Helical recognition of an OmpH family outer membrane protein

A helical surface rich in glutamine and charged residues poses an awkward chemical problem: a partner must cover the scattered nonpolar side chains without stranding their polar neighbours away from water. The target here, an OmpH family outer membrane protein from Cellvibrionales, presents such a surface to a two-helix minibinder of 71 residues. All structures and outcomes described are predictions from modelling, untested by experiment.

Target sequence: MQKFKALIIVIMAAKSFPLWADQKIAVININAALVGSSLAQSEITALQESAEFVGLRAKLESAASDFQTLGKELEEKRLTWSSEQVAEHQKKMAYLQEDAQSAQKKLETENKLLQQRIQQKVNPAFQTALIELIDEEGITLLLDAKAVLHASPEANITAKVVDRINKGTSLADPLPPQE

Starting binder: DELREEIEDQERALAEFKRRLRAMERAARRRDDDDDDDDVLDFFGGISGDTRLLIKFMQAYLRRLRRLEDR

This is the structural model for those sequences.
């Protein structure tokens, strides 16, 4: 018989139980809160309008479209072509696939770098906004909306967090012209 | 026939990619009170998924074509 072990278990169990306080559960989509901020939207617009991103997109679209055009031509005419003509089309299609893949990889890299910039620029205001909303609304449990099968709109604080982020980083409205 | 079906799959994937790009461009430029946050949220996931699928279809086409030429 080990009385100390039984006593320790009871004490630990008593400390583990929460008080009879009210519980308030909320959900948040963290990526939506970060990306929805005015600062993040400015960064996204800048990337989408950049010469590099526009060029990579155009390269991917053109290479894929040309690949499909050559593939359709091959399907329609290969039985009337020489082996050399078929081989030449295959070679062109292989080059187009390589071009498309290169552009796709670079687009993924640009997206990743953009995500990192958004997190770096927005994350301080996001953390502050989240802490303030949790305290003000008495939230006792906050869940990632992506991990939850269902939550009512009233439990979702994403929009409130975005509004607070925008106050913490800049004016809530689009930026005016210069001073 | 198999090659034709793969070209049709590529066409659908390319069309979805183009449609998604246009939707994201419209959402990124709008300053109305519309639901532009939803379209922006899909930017990273949708682009990567659509473009990976497009590349996979192109590679599958080339693999099938090589098998037919080896016969």
């Amino acid at each position: 018989m080990q009385k100390f072990k039984a006593l320790i278990i009871v004490i630990m169990a008593a400390k583990s139980f929460p008080l009879w306080a009210d519980q308030k559960i909320a959900v948040i989509n963290i990526n939506a809160a970060l990306v929805g901020s005015s600062l993040a939207q400015s960064e996204i617009t800048a990337l989408q309008e950049s010469a590099e991103f526009v060029g990579l997109r155009a390269k991917l679209e053109s290479a894929a479209s040309d690949f499909q055009t050559l593939g359709k031509e091959l399907e329609e005419k290969r039985l009337t072509w020489s082996s050399e003509q078929v081989a030449e089309h295959q070679k062109k299609m292989a080059y187009l696939q390589e071009d498309a893949q290169s552009a796709q990889k670079k687009l993924e890299t640009e997206n990743k770098l953009l995500q990192q910039r958004i997190q770096q620029k927005v994350n301080p205001a996001f953390q502050t906004a989240l802490i303030e909303l949790i305290d003000e609304e008495g939230i006792t449990l906050l869940l990632d909306a992506k991990a939850v099968l269902h939550a009512s709109p009233e439990a979702n604080i994403t929009a409130k967090v975005v509004d607070r982020i925008n106050k913490g980083t800049s004016l809530a409205d689009p930026l005016p012209p210069q001073e | 026939d198999e090659l034709r079906e793969e070209i049709e799959d590529q066409e659908r994937a390319l069309a979805e990619f183009k449609r998604r790009l246009r939707a994201m461009e419209r959402a990124a430029r709008r300053r109305d009170d519309d639901d532009d946050d939803d379209d922006v949220l899909d930017f990273f996931g949708g682009i990567s998924g659509d473009t990976r699928l497009l590349i996979k279809f192109m590679q599958a086409y080339l693999r099938r074509l090589r098998r037919l030429e080896d016969r």

At the outset, the binder's first helix lies along the target from Arg57 to Glu75. Its second helix runs from target Asn31 and Val35, past Leu114 and Phe67, to Val86. Each design mutates the incumbent, the best binder so far, and is compared with it.

1. With glutamine in place of Arg4 and threonine in place of Arg52, the binder underperforms the starting design in silico. The arginines, one on each helix, form salt bridges with target Glu75 and Glu108 respectively, and the mutant cannot be placed reliably. Lost charge pairing is a plausible cause, though the two mutations cannot be judged separately.

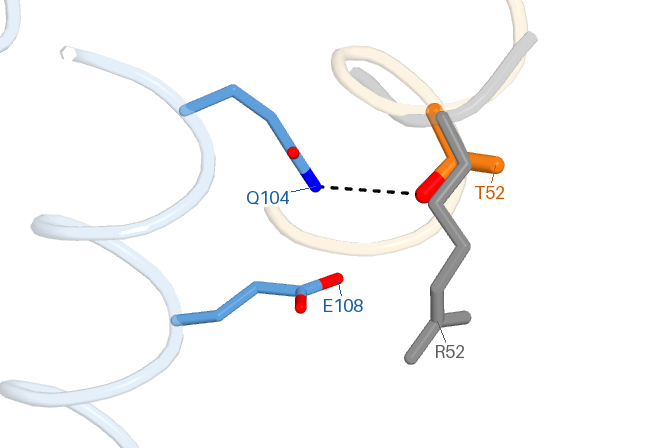
Threonine (orange) in place of binder Arg52 (gray), with target Gln104 and Glu108 in blue. In every panel, a dashed line is a polar contact in that particular model; a bond that most other predictions lack is treated as absent in the text.

2. Tryptophan in place of Tyr61, on the second helix, lowers computed binding. Tyrosine rests against target Phe67, Gly71 and Met93 and hydrogen-bonds to the Gly71 backbone. The indole still meets Phe67 and Gly71, but trades Met93 for Gln68 and lacks the hydrogen bond, suggesting that the larger ring fits less well.

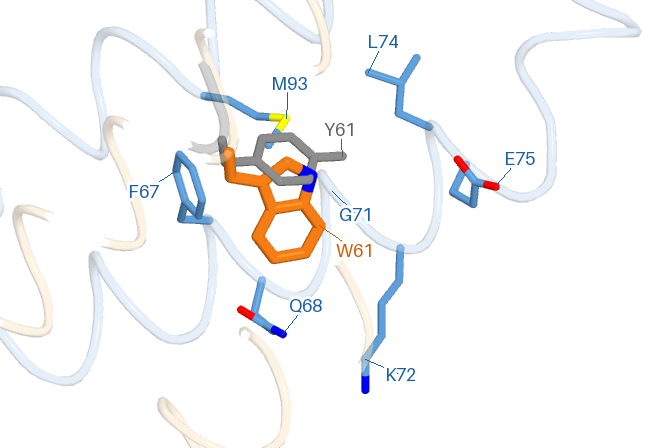
Tryptophan in place of binder Tyr61, among target Phe67, Gln68, Gly71 and Met93.

3. A design with tyrosine in place of Arg4 and glutamine in place of Phe44 is predicted to bind far worse. No dependable complex emerges. It gives up both the charge that pairs with target Glu75 and the second-helix ring that lies against target Asn111, Leu114 and Gln115; either loss could be responsible.

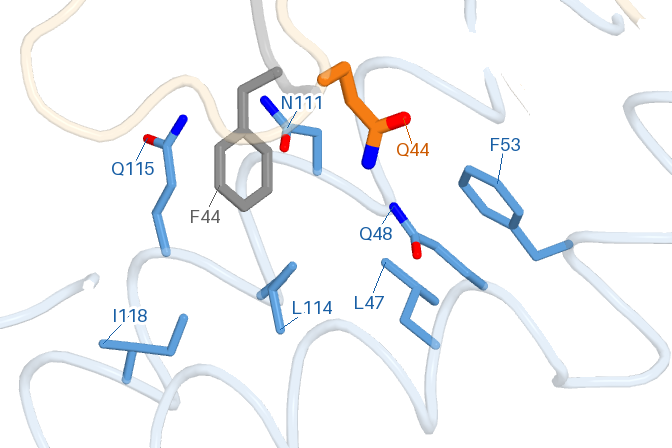
Glutamine in place of binder Phe44, near target Asn111, Leu114 and Gln115.

4. Aspartate in place of Glu25 and histidine in place of Asp36 leave computed binding about the same, and the incumbent stays. The shorter carboxylate on the first helix still pairs with target Arg57, while binder position 36 makes no lasting contact in either form. The chemistry these two positions offer the target appears little altered.

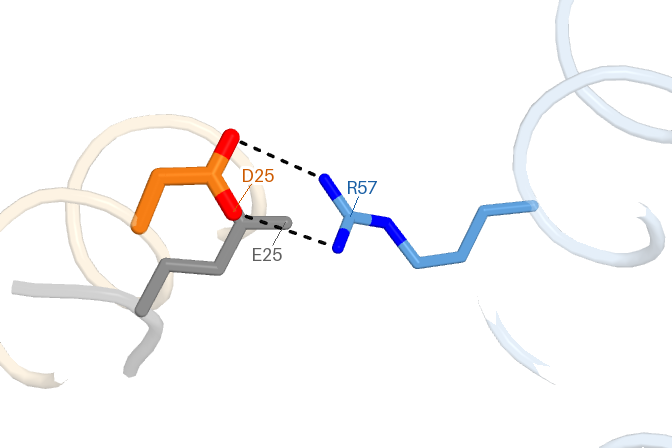
Aspartate in place of binder Glu25, beside target Arg57.

5. With lysine in place of Asp38 and alanine in place of Phe43, the design outperforms the incumbent in silico, and both mutations are carried forward. Both lie early in the second helix. Phe43 only grazes target Asn111, and neither Asp38 nor the new residues engage the target steadily, so the contacts do not explain the gain.

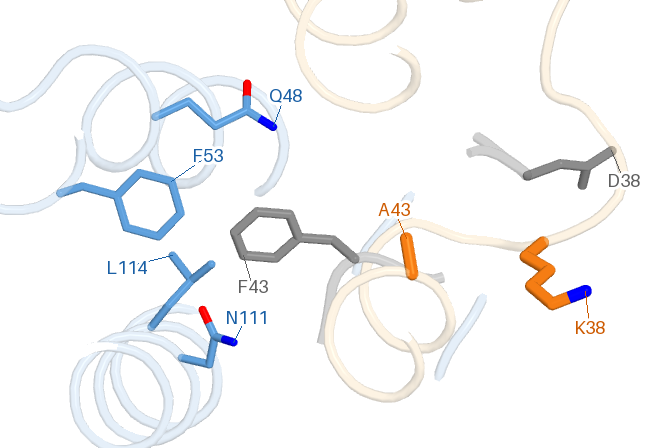
Alanine in place of binder Phe43 and lysine in place of Asp38, with target Gln48, Phe53, Asn111 and Leu114.

6. Glutamine in place of Glu11 is predicted to bind worse. This first-helix glutamate forms a salt bridge with target Lys72, whereas the amide simply leans on target Gln68. Because the two side chains are nearly the same size, the charge is probably what matters.

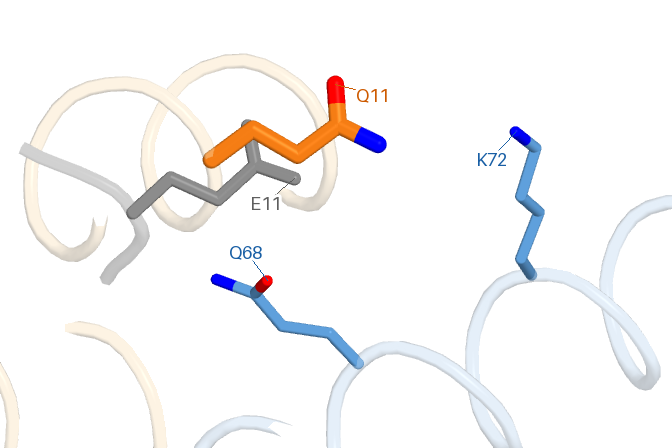
Glutamine in place of binder Glu11, with target Gln68 and Lys72.

7. Tyrosine in place of Gln59 sends computed binding sharply down. The glutamine, on the second helix, lies against target Gln97, and the mutant has no well-defined bound arrangement. A bulky, rigid ring may be hard to accommodate where a flexible amide fits.

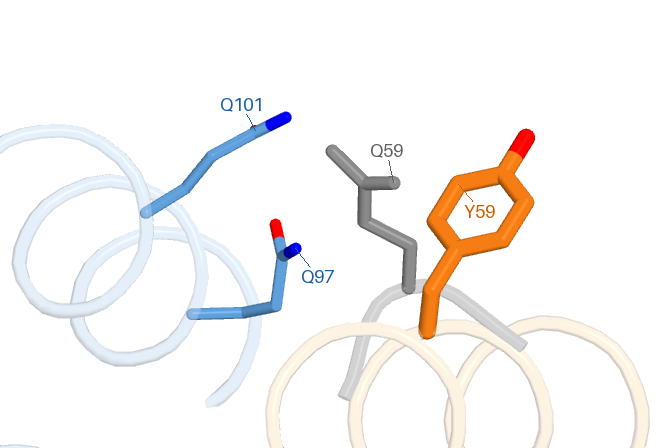
Tyrosine in place of binder Gln59, near target Gln97 and Gln101.

8. Valine in place of Ala28, late in the first helix, is predicted to bind better and joins the incumbent. Alanine touches target Thr45; valine instead reaches target Gln41 and Ile44. Binder Met24 also gains contact with Ile44, and binder Phe44 adds a backbone hydrogen bond to target Asn111. Fuller nonpolar packing around Ile44 seems to outweigh contacts lost earlier in the helix.

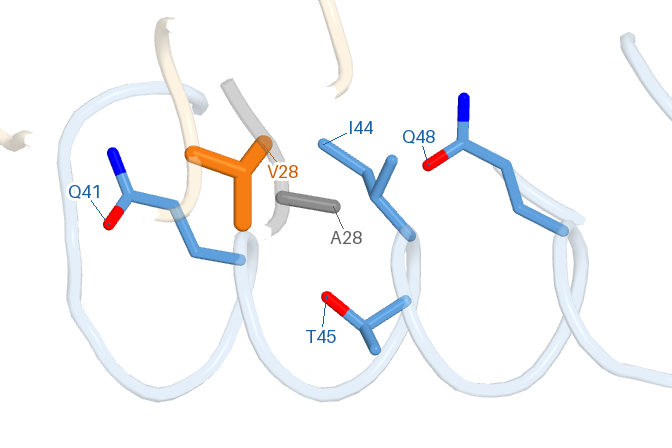
Valine in place of binder Ala28, with target Gln41, Ile44 and Thr45.

9. Serine in place of Phe44 underperforms by a wide margin in silico. In the incumbent, the phenyl ring gathers target Val35, Ile44, Leu114 and Gln115 around it; with serine, the model finds no convincing complex. A small hydroxyl side chain presumably cannot fill this largely hydrophobic site.

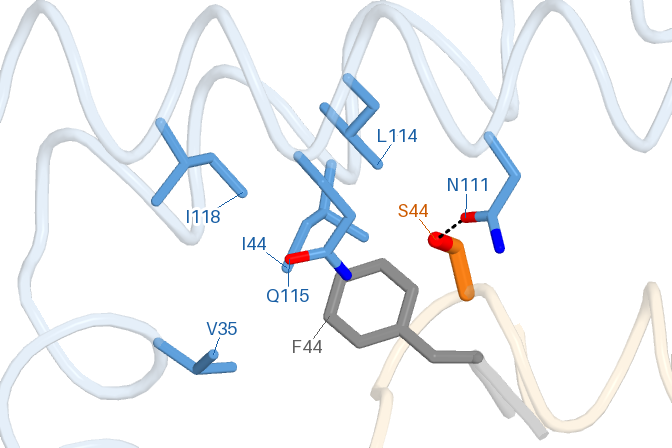
Serine in place of binder Phe44, among target Val35, Ile44, Leu114 and Gln115.

10. With asparagine in place of Glu69, near the binder's C terminus, computed binding goes down. Glutamate pairs with target Arg78 and lies against Val86, while asparagine exchanges both for a hydrogen bond to target Gln90. That neutral interaction is apparently a poor substitute for the reach and charge of glutamate.

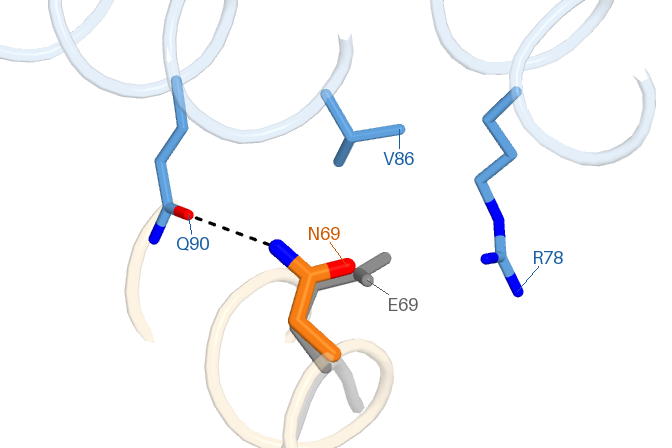
Asparagine in place of binder Glu69, with target Arg78, Val86 and Gln90.

11. Leucine in place of Arg4 and tyrosine in place of Leu14 give a design predicted to bind much worse. Arg4 by now only brushes target Glu75, and its replacement has no stable partner. Leu14 contacts target Glu61, but tyrosine meets target Gln68 and Lys72, hydrogen-bonding to the former, and the binder shifts. The new bonds may not repay the packing lost at binder Ile7 and Gln10, although neither mutation is isolated.

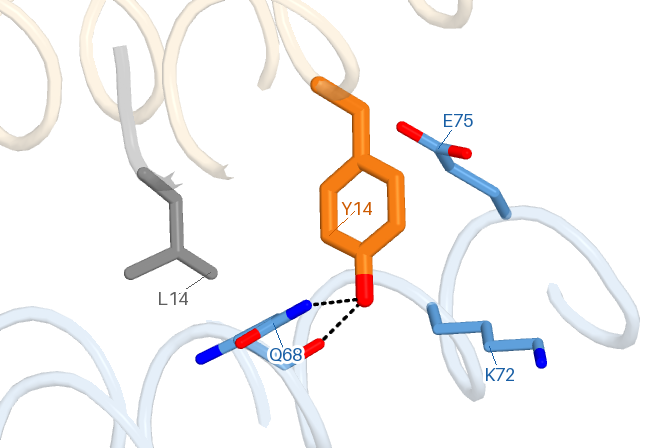
Tyrosine in place of binder Leu14, with the old binder laid onto the new pose beside target Gln68, Lys72 and Glu75.

12. With tyrosine in place of Leu3 and asparagine in place of Leu62, computed binding falls steeply. The binder's position becomes uncertain. Leu3 has no regular partner in the incumbent, whereas Leu62 nestles among target Phe67, Met93, Ala94 and Gln97. A polar amide in that mostly nonpolar patch is the likelier cause, but the pairing leaves this unproven.

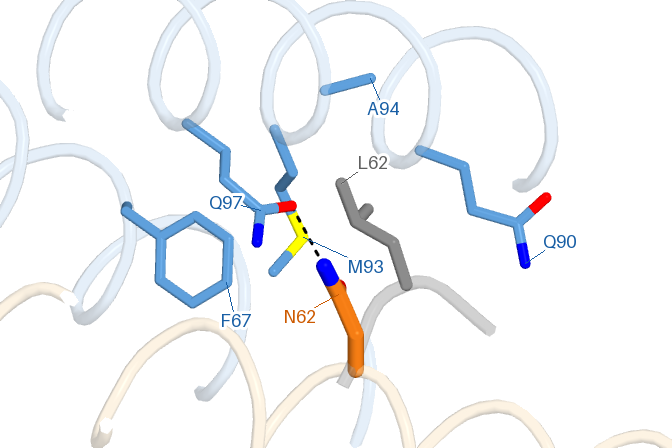
Asparagine in place of binder Leu62, among target Phe67, Met93, Ala94 and Gln97.

13. The design carrying tryptophan in place of Leu21 and arginine in place of Tyr61 greatly underperforms in silico. Tryptophan retains target Arg57 and adds Phe53 and Leu107. Arginine keeps the hydrogen bond to target Gly71 and adds one to Gln68, but leaves Met93. These richer contacts do not readily explain the result; a charge partly buried beside target Phe67 may cost something, as may binder Met24 parting from target Ile44.

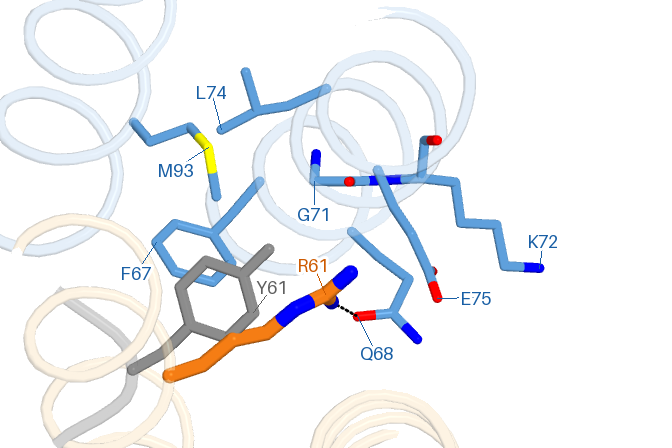
Arginine in place of binder Tyr61, with target Phe67, Gln68, Gly71 and Met93.

14. Alanine in place of Asp37 and glutamine in place of Leu53, both on the second helix, raise computed binding and are retained. Aspartate scarcely reaches target Ala32 and Gly36, while alanine settles against Ala32. Binder position 53 has no persistent contact before or after. A methyl group plausibly suits the nonpolar neighbour better than a carboxylate, though either mutation could supply the gain.

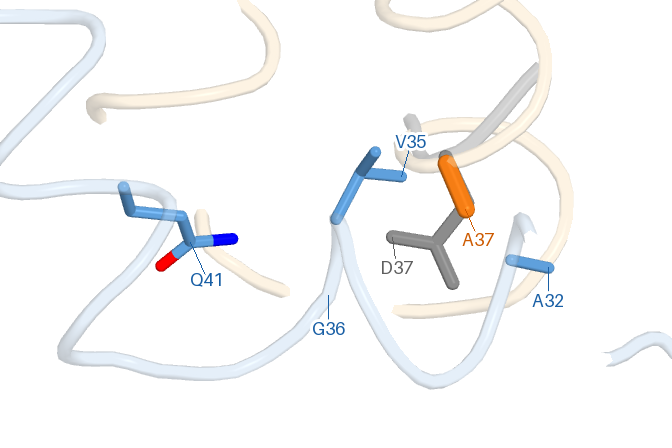
Alanine in place of binder Asp37, near target Ala32, Val35 and Gly36.

15. With leucine in place of Met24 and phenylalanine in place of Tyr61, the binder is predicted to bind far worse. Methionine spans target Ile44 and Gln48, but leucine reaches only Gln48. Phenylalanine preserves the tyrosine's ring contacts, yet has no hydroxyl to offer the backbone of target Gly71. This design alone cannot apportion the loss.

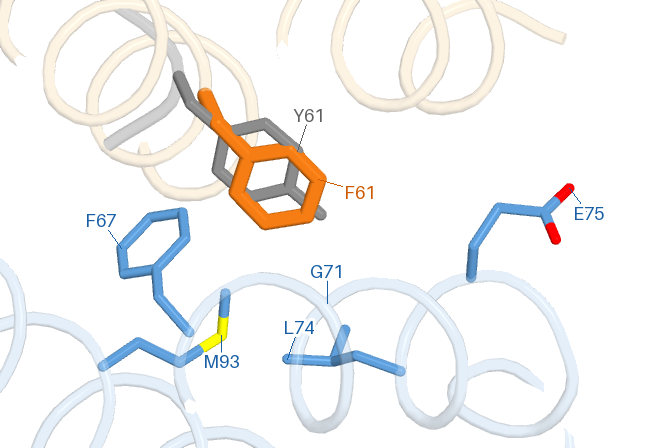
Phenylalanine in place of binder Tyr61, with target Phe67, Gly71 and Met93.

16. Tyrosine in place of Phe17, together with arginine in place of Lys18, underperforms in silico. On the first helix, arginine turns a simple contact with target Glu61 into a salt bridge. The neighbouring ring, however, leaves target Arg57 and Leu60 for Glu61. Losing that packing may cost more than the ion pair returns.

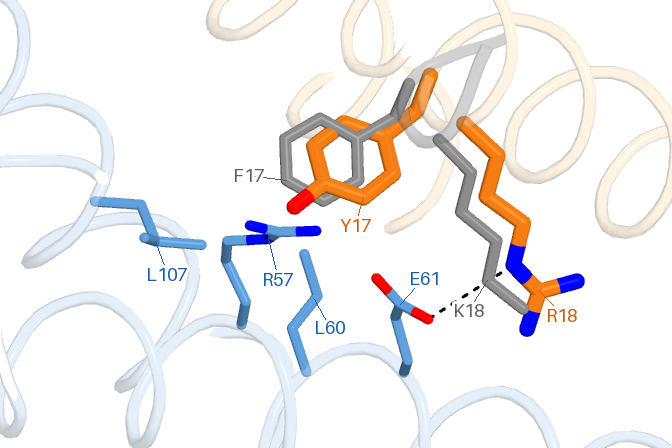
Tyrosine in place of binder Phe17 and arginine in place of Lys18, with target Arg57, Leu60 and Glu61.

17. Leucine in place of Met24, now alone, brings computed binding down sharply. Again it keeps target Gln48 and loses Ile44, while binder Val28 and Ala37 lose target Gln41 and Ala32 respectively. The longer, unbranched methionine seems necessary to span this site. This mutation could account for the drop in design 15, leaving the value of the Tyr61 hydroxyl unsettled.

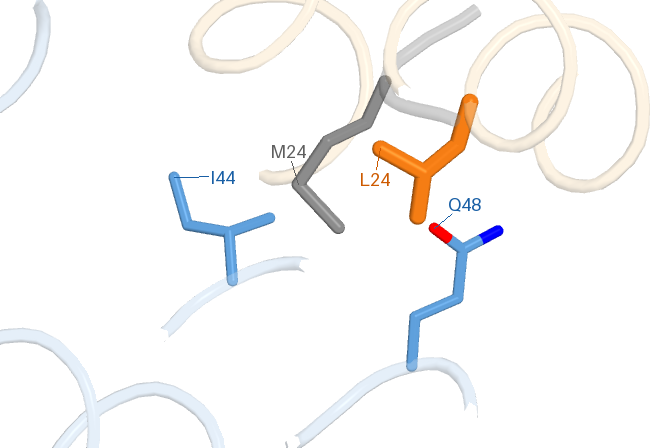
Leucine in place of binder Met24, with target Ile44 and Gln48.

18. Aspartate in place of Leu65 is predicted to bind much worse. Leucine, late in the second helix, lies against target Leu74 and Gln90, and the mutant yields no trustworthy placement. A short carboxylate probably both forfeits this packing and resists being removed from water.

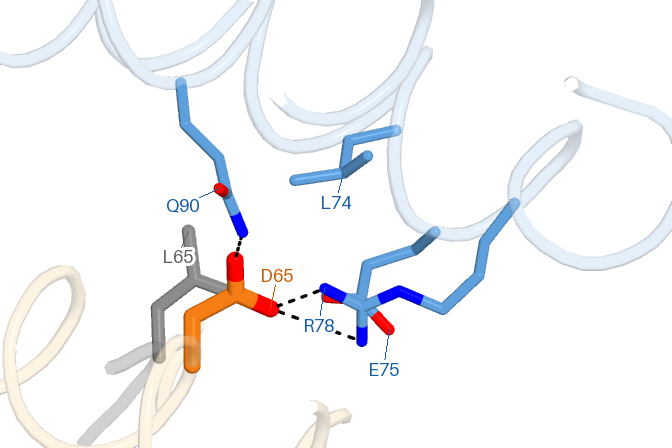
Aspartate in place of binder Leu65, near target Leu74, Glu75, Arg78 and Gln90.

The best binder overall is design 14, which has a confidently modelled interface and far outperforms the start in silico. It carries valine in place of Ala28, alanine in place of Asp37, lysine in place of Asp38, alanine in place of Phe43 and glutamine in place of Leu53.

Final binder: DELREEIEDQERALAEFKRRLRAMERAVRRRDDDDDAKDVLDAFGGISGDTRQLIKFMQAYLRRLRRLEDR

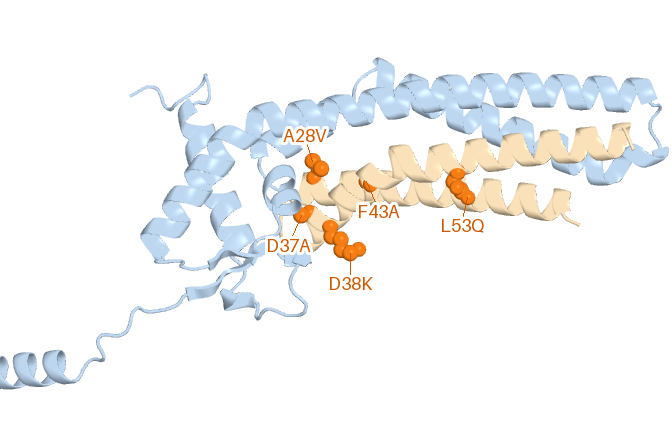
The whole final complex, with the target pale blue, the binder pale orange and side chains that differ from the start as orange spheres.

For this target, the predictions favor a binder that covers two nonpolar patches with closely fitted side chains. Around target Val35, Ile44 and Leu114, the binder does best with an aromatic ring at 44, a flexible methionine at 24 and a compact valine at 28, perhaps helped by alanine at 37. Around target Phe67, Leu74 and Met93, the preference is for tyrosine at 61 and leucine at 65 and probably 62. Between the patches, binder Gln59 is worth keeping, as are Leu14 and Phe17 on the weaker evidence of paired mutations.

The predictions also favor binder glutamates at 11 and 69, facing target Lys72 and Arg78, and possibly arginine at 52, facing target Glu108. They weigh against neutralizing these pairs, putting small polar or charged groups at the hydrophobic anchors, and introducing bulkier rings at 59 or 61. An added hydrogen bond or salt bridge is no assurance of better computed binding when existing packing is given up with it.